The target was the ribonuclease VapC: MIAVLTDTSVLLKWFHLEGEDEVPAARAMLRAHRAEQVDVKILDLSMYELGNILLRKLGWTARDVADQLDDVHILCGSPLALVDVWRREAADLAEQHGLSFYDAAFAAAARGLGVSLVSADRQLLAAGLAESVTGYLERMRLS

The starting nanobody, numbered sequentially along its chain, was: DVQLQASGGGSVQAGGSLRLSCVASQNNIFKYWAGWYRQVPGSQRERVALIFDDIKDYAGSVEGRFTISRDNAKNSIYLQMNNLKPEDSAVYYCRAVRGRVYWGQGTQVTVSS

Computed backbone of the complex, before any changes:
């Protein structure tokens, strides 16, 4: 079973927020994970980023944020912690590609794990450090 | 404003069954992320079941006994509860997520020994 790392931009699409592109593709990836066709990994960083977006950008109550993070944990399993080597690599990638440290951390983790990074973040895609959700599903023949 | 109306609660003996319904006042509210939660007085709400597209997930304490389903034509979700236990007594709330979180008003389930 092939593993893949996804970032917060993909996780948000599972809630079907208005204005989000690739929602059907993001759902298909979650279905493939639950069907054990692919092993979708997430970083603990994504739980913090998602929590902040729901709370500060979307104005959710603390209870609603906590409930939603628990549901993500249930569906995806335990998030991976960012290790020291990945943090050093993330700093290098952020400087090299003009990325935020957060975006670079996802790229560094994917490199350290030897897996693809799937993202909807335009900077990661433009840097060649990630694949789009749609492109990944097509390449892997998942639907 | 979107309103979620939960119904179908009541009193039953242990081993009995109930079917909860939740109807949304607007279309497509349950299309994506929806579920049922329950709360016993003095405790935090807990997830009972969720439905996301065609994916269903249940709390371990209800797995095999409860079934969540959705009918988009009726703008509704349901919770079929079989082999009820006294521990299942709670107020049951439906929930939907579509950019915002929507909660139903709750329906009481009481299971007697």
């Amino acid at each position: 079973m092939i593993a893949v790392l996804t970032d917060t931009s993909v996780l948000l699409k599972w809630f079907h927020l208005e204005g989000e592109d690739e929602v059907p593709a993001a759902r298909a990836m979650l279905r493939a994970h639950r069907a054990e066709q692919v092993d979708v990994k997430i970083l603990d960083l994504s739980m913090y980023e998602l929590g902040n977006i729901l709370l500060r950008k979307l104005g959710w109550t603390a209870r609603d944020v906590a409930d939603q993070l628990d549901d993500v944990h249930i569906l995806c399993g335990s998030p991976l912690a960012l290790v020291d080597v990945w943090r050093r690599e993330a700093a290098d990638l952020a400087e090299q590609h003009g990325l935020s440290f957060y975006d670079a951390a996802f790229a560094a983790a994917a490199r350290g794990l030897g897996v693809s990074l799937v993202s909807a973040d335009r900077q990661l895609l433009a840097a060649g450090l990630a694949e789009s959700v749609t492109g990944y599903l097509e390449r892997m023949r998942l639907s | 404003d979107v309103q979620l109306q939960a119904s179908g609660g009541g009193s039953v003996q242990a081993g009995g069954s109930l079917r909860l319904s939740c109807v949304a006042s607007q279309n497509n509210i349950f299309k994506y992320w929806a579920g049922w939660y329950r709360q016993v007085p003095g405790s935090q709400r807990e997830r009972v079941a969720l439905i996301f597209d065609d994916i269903k997930d249940y709390a371990g304490s209800v797995e095999g006994r409860f079934t969540i389903s959705r009918d988009n034509a009726k703008n509704s979700i349901y919770l079929q509860m079989n082999n009820l236990k006294p521990e299942d007594s709670a107020v049951y709330y439906c929930r939907a997520v579509r950019g915002r979180v929507y909660w139903g008003q709750g329906t009481q389930v009481t299971v007697s020994s």

All structures and effects on binding described here were computed by a structure prediction model, and none was measured at the bench.

The first step combined p.Phe52Trp and p.Asp53Tyr in CDR2, where Phe52 lay against target Trp14, Arg27 and Leu30, and Asp53 formed a salt bridge with target Arg31. Predicted affinity fell. The tryptophan added a hydrogen bond to the target's Trp14 backbone, but the tyrosine merely rested on target Arg27, leaving Arg31 to binder Asp54. Either added bulk or lost charge may have hurt.

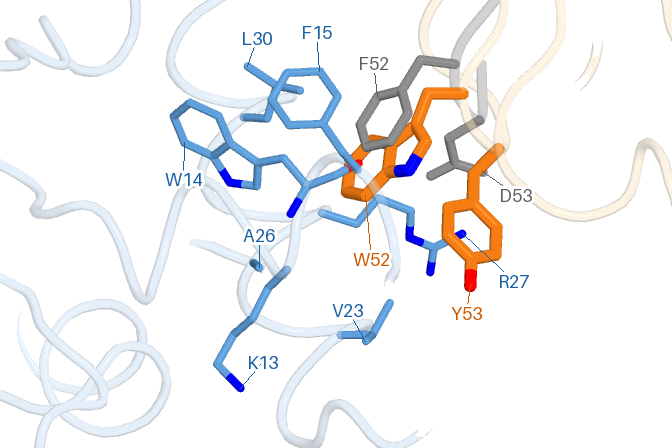
Substitutions p.Phe52Trp and p.Asp53Tyr near target Trp14, Arg27 and Leu30, with old side chains gray, new ones orange and target residues blue. Only one of the repeated predictions is pictured each time, with dashes for its possible hydrogen bonds; only those that persist from model to model count as bonds in the text.

Again from the start, p.Phe52Leu was paired with p.Asp57Tyr, which removed a CDR2 salt bridge to target Arg34. The modelled interface improved, and this became the working design. The leucine met target Leu75 and the tyrosine target Ile74, suggesting that covering this hydrophobic pair was worthwhile, though neither substitution was tested alone.

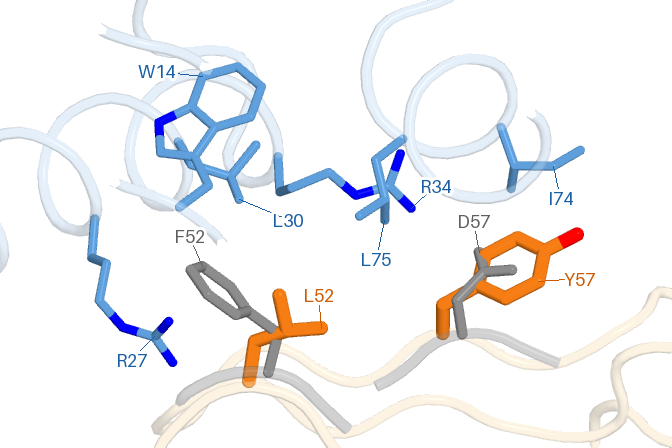
Substitutions p.Phe52Leu and p.Asp57Tyr near target Arg34, Ile74 and Leu75.

In CDR1, p.Trp33Glu replaced a ring that touched target Trp14, Phe15, Gln68 and Leu75 and hydrogen-bonded to Asp71. Predicted affinity held level, and the tryptophan stayed. The glutamate bonded to target Gln68 but sat near the like-charged Asp71, while binder Tyr37 and Arg47 gained contacts with target Asp67. Gains and losses apparently cancelled.

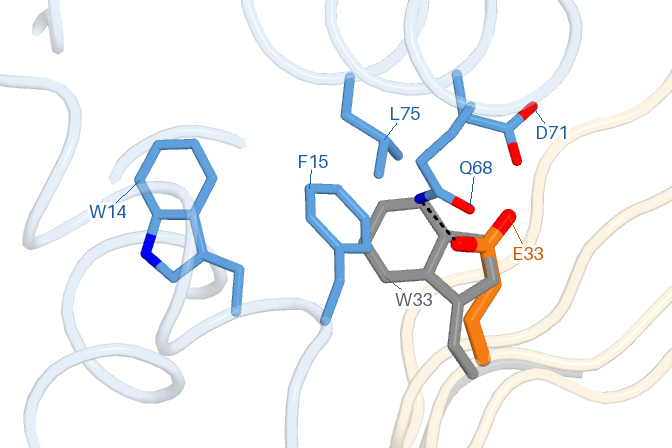
Substitution p.Trp33Glu near target Phe15, Gln68 and Asp71.

Next, p.Tyr57Phe altered the ring on target Ile74, and p.Arg95Ser removed a CDR3 arginine that bonded to target Gln68 and Asp71. The variant was a poorer predicted binder. The phenylalanine spread onto target Arg34 and Leu75, but the serine made no lasting contact, so the lost salt bridge to Asp71 seems the likelier cause.

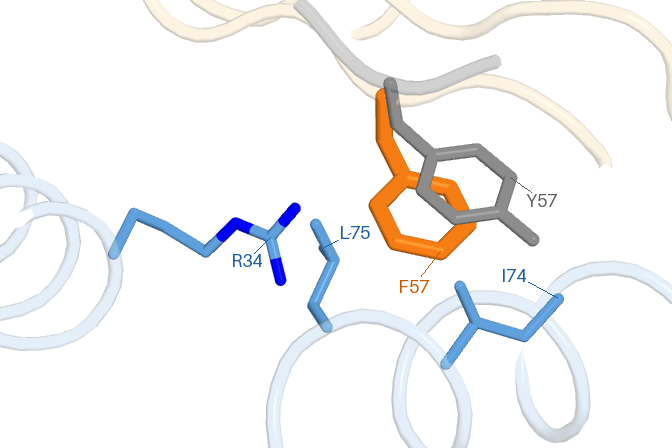
Substitution p.Tyr57Phe beside target Arg34, Ile74 and Leu75.

With p.Ile55Asp, a charge replaced the CDR2 side chain nestled against target Leu30, Arg31 and Arg34. The modelled interface deteriorated. The aspartate only grazed Arg34; despite the nearby positive charges, this spot probably suits a nonpolar group lying along the leucine and the arginine stems.

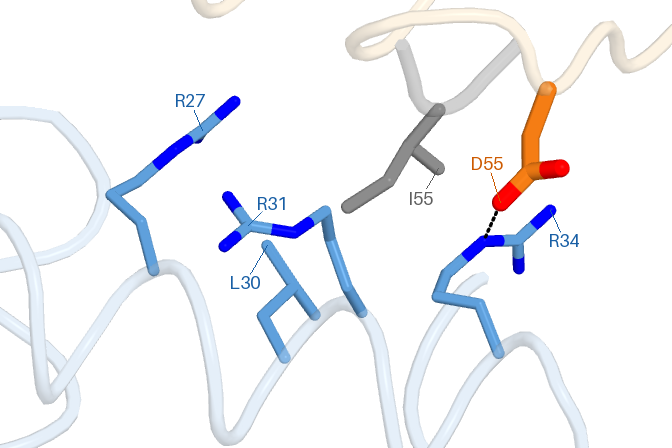
Substitution p.Ile55Asp beside target Leu30, Arg31 and Arg34.

The following step made p.Leu52Trp, p.Asp54Gly and p.Val97Ile, at residues contacting target Leu75, Arg31 and Trp60, respectively. Predicted affinity fell. The tryptophan again bonded to the target's Trp14 backbone and the isoleucine stayed on Trp60, but the glycine gave up a salt bridge to Arg31, plausibly part of the cost.

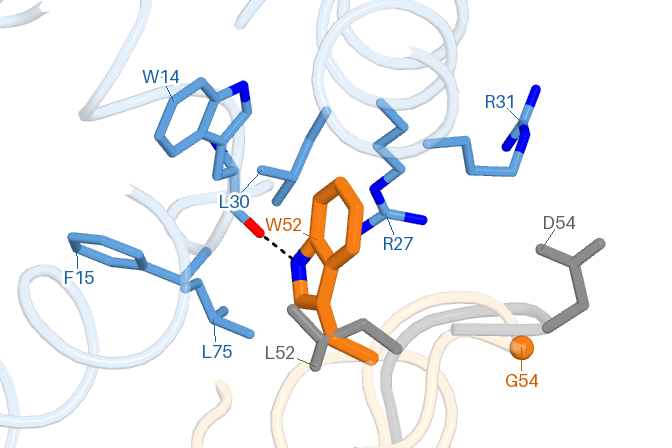
Substitutions p.Leu52Trp and p.Asp54Gly near target Trp14, Arg31 and Leu75.

In CDR3, p.Val101Ile enlarged a valine seated on target Trp60 and Asp64. This gave a poorer predicted binder. The isoleucine kept both partners, while binder Tyr32 lost its backbone hydrogen bond to target Arg27. The extra carbon may have nudged the whole nanobody, since the local contacts offer no explanation.

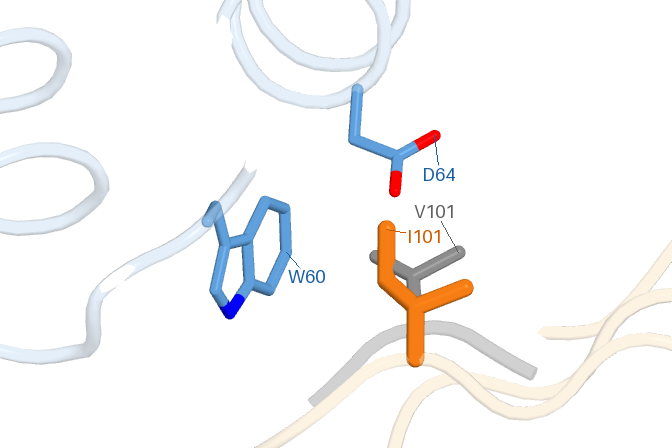
Substitution p.Val101Ile against target Trp60 and Asp64.

Nearby, p.Gly99Ser added a side chain to a residue whose backbone bonded to target Trp60. Predicted affinity was essentially unchanged, and the serine was not adopted. It kept that bond and added others to target Phe15, His16 and Leu17, which perhaps only repaid the cost of displacing water.

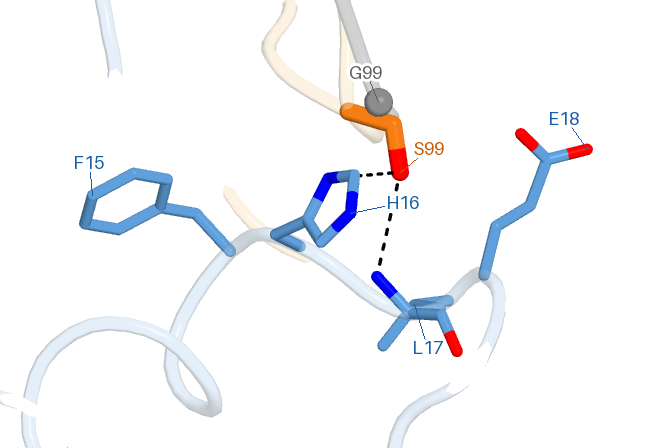
Substitution p.Gly99Ser near target Phe15, His16 and Leu17.

Then came p.Tyr32Phe, p.Leu52Gln and p.Asp53Leu. On the target, the tyrosine had touched His16 and Arg27, the leucine Leu75, and the aspartate had paired with Arg27 and Arg31. Predicted affinity fell steeply, and the nanobody could not be placed reliably. Removing salt bridges while making a hydrophobic contact polar was probably too much.

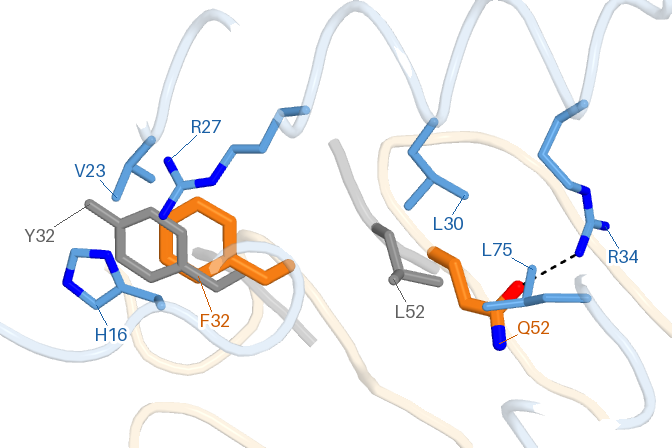
Substitutions p.Tyr32Phe and p.Leu52Gln with target His16, Arg27 and Leu75.

The CDR3 substitution p.Arg98Val replaced an arginine that only brushed target Phe15 and His16. The modelled interface was about as good as before, and the working design stood. The valine just skimmed Phe15, as befits a peripheral position.

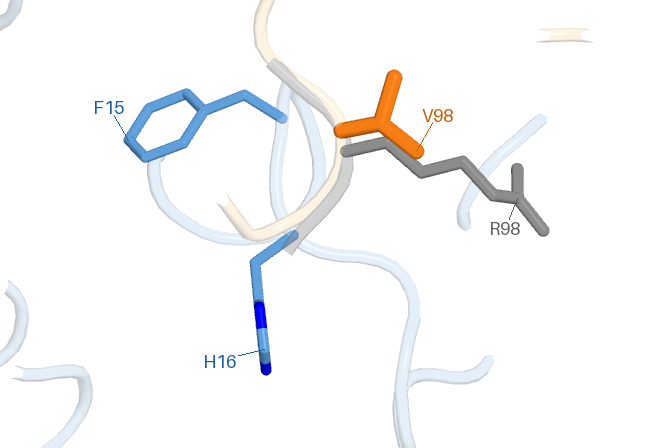
Substitution p.Arg98Val near target Phe15 and His16.

Another step joined p.Ile55Pro, at the contact with target Leu30, Arg31 and Arg34, to p.Gly99Leu and p.Val101Ile, both at contacts with target Trp60. The result was a far poorer predicted binder, with no trustworthy docking. The isoleucine had already hurt alone, and adding proline and removing glycine may have strained both loops.

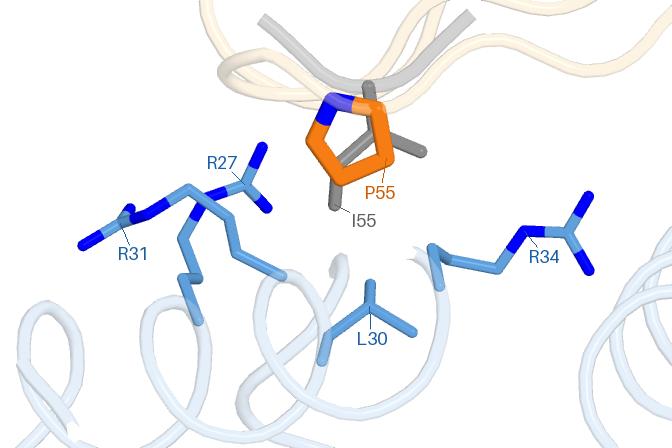
Substitution p.Ile55Pro with target Leu30, Arg31 and Arg34.

Next, p.Trp33Glu returned alongside p.Arg98Ser and p.Gly99Arg, changing the broad contact around target Phe15 and Asp71, the glancing arginine, and the glycine bonded to target Trp60. Predicted affinity rose, and all three entered the working design. The glutamate bonded to target Gln68, the serine lay free, and the new arginine preserved the backbone bond. Framework Tyr37 and Arg47 engaged target Asp67, and framework Arg45 paired with target Asp64. Since p.Trp33Glu alone had been neutral, the gain presumably needed at least one CDR3 change.

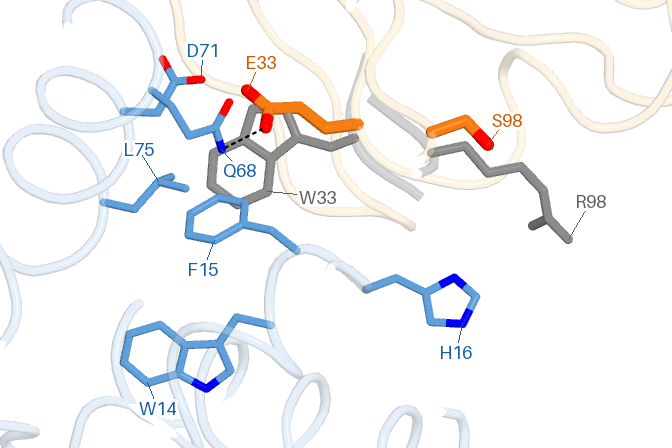
Substitutions p.Trp33Glu and p.Arg98Ser near target Phe15, His16, Gln68 and Asp71.

In CDR2, p.Leu50Trp enlarged a residue in faint contact with target Asp71 and Leu75. The modelled interface deteriorated sharply. The ring reached target Ile74 and Leu75, but binder Tyr32 lost its bond to target His16 and binder Glu33 left target Phe15, as though the bulk had levered CDR1 away.

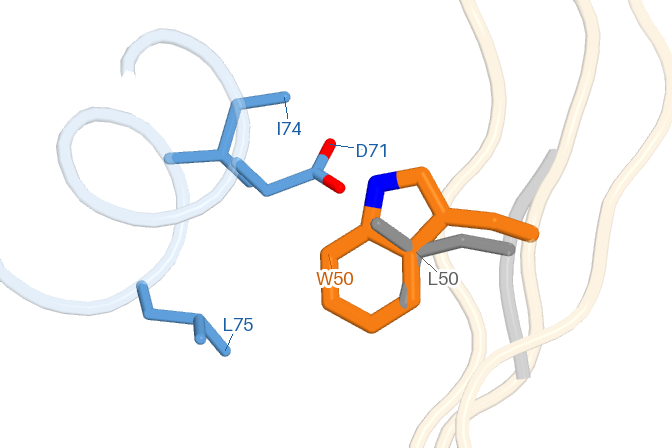
Substitution p.Leu50Trp beside target Asp71, Ile74 and Leu75.

The substitutions p.Lys31Arg, p.Tyr57Arg and p.Val101Gly changed a CDR1 lysine with no stable partner, the ring on target Ile74, and the valine on target Trp60 and Asp64. Predicted affinity fell a long way, leaving the binding orientation uncertain. Giving up hydrophobic packing in two loops was the likely reason.

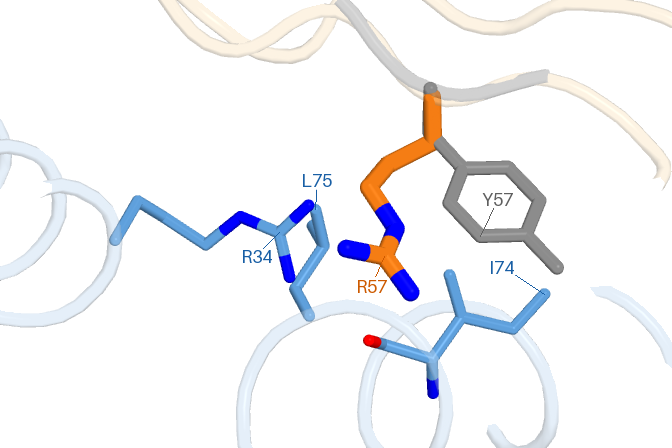
Substitution p.Tyr57Arg, laid onto the earlier design's pose, near target Arg34, Ile74 and Leu75.

Binder Leu52, by now against target Phe15 and Arg27, was reverted by p.Leu52Phe, while p.Arg100Phe changed a CDR3 residue at the edge of target Trp60. The pair made a poorer predicted binder. Binder Phe100 stayed marginal and Phe52 touched more of the target, but salt bridges from binder Asp53 to target Arg27 and binder Arg45 to target Asp64 disappeared. The larger residue at 52 may have disturbed the fit.

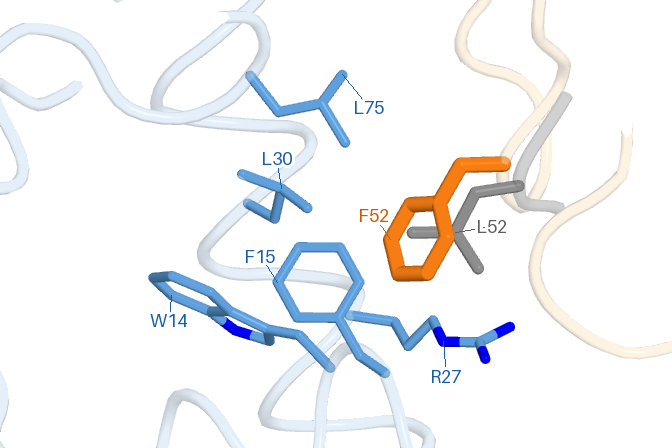
Substitution p.Leu52Phe among target Trp14, Phe15, Arg27, Leu30 and Leu75.

The same leucine underwent p.Leu52Thr, together with p.Val97Trp at a CDR3 contact with target Trp60. The modelled interface deteriorated severely, and no dependable arrangement emerged. The tryptophan may have been too large, or the threonine too short and polar.

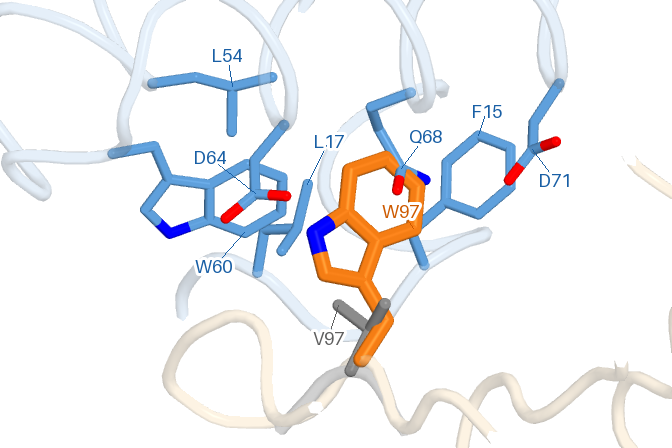
Substitution p.Val97Trp, laid onto the earlier design's pose, near target Phe15, Trp60 and Gln68.

A further step combined p.Tyr32Glu, p.Asp54Asn and p.Ile55Val. On the target, the tyrosine had contacted His16 and Arg27, the aspartate had grazed Arg31, and the isoleucine had covered Leu30 and Arg31. Predicted affinity fell. The glutamate paired with target Arg27 as binder Asp53 lost that partner, and the valine exchanged target Leu30 for Arg34. The new salt bridge thus seems only to have replaced an old one, while hydrophobic cover shrank.

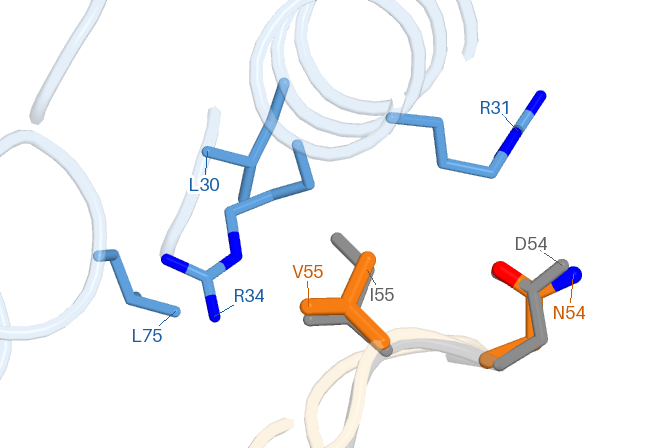
Substitutions p.Ile55Val and p.Asp54Asn near target Leu30, Arg31 and Arg34.

In CDR1, p.Phe30Gly removed a ring that had no persistent contact with the target. The variant was a better predicted binder and was kept. The glycine made no steady contact either, but the backbone of binder Lys31 bonded to target Arg27 and binder Asp54 paired with target Arg31, although binder Tyr32 lost its bond to target His16. A more flexible loop may have let the neighbours settle.

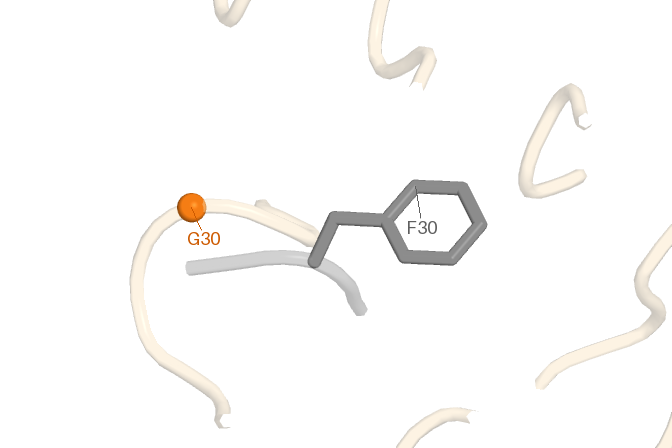
Substitution p.Phe30Gly, with the old binder laid onto the new pose.

The best design carried p.Phe30Gly, p.Trp33Glu, p.Phe52Leu, p.Asp57Tyr, p.Arg98Ser and p.Gly99Arg. It had a confidently modelled interface and was a far better predicted binder than the start: DVQLQASGGGSVQAGGSLRLSCVASQNNIGKYEAGWYRQVPGSQRERVALILDDIKYYAGSVEGRFTISRDNAKNSIYLQMNNLKPEDSAVYYCRAVSRRVYWGQGTQVTVSS

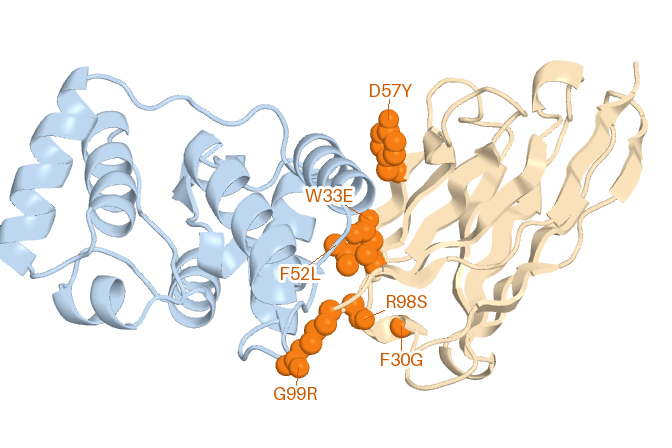
The final complex, with the target pale blue, the binder pale orange and side chains differing from the start as orange spheres.

Against VapC, the predictions favor complementary charges around closely fitted hydrophobic contacts. Binder Asp53 and Asp54 met the target's basic Arg27 and Arg31, while binder Arg47 and Arg95 paired with target Asp71, and binder Tyr37 and Trp103 engaged target Asp67 and Asp64. The preferred packing placed binder Ile55 on target Leu30, an aromatic residue at binder 57 on target Ile74, and binder Val97 and Val101 on target Trp60, which also bonded to the backbone of binder residue 99. Within the binder, leucine appeared best at 52, though that position was never varied alone; glycine helped at 30, and positions 33, 98 and 99 allowed some latitude. The predictions disfavor extra bulk at binder 50 or 101 and aspartate at 55, and, less certainly, large rings at 52 or 97 and the loss of charge at 53, 54 or 95.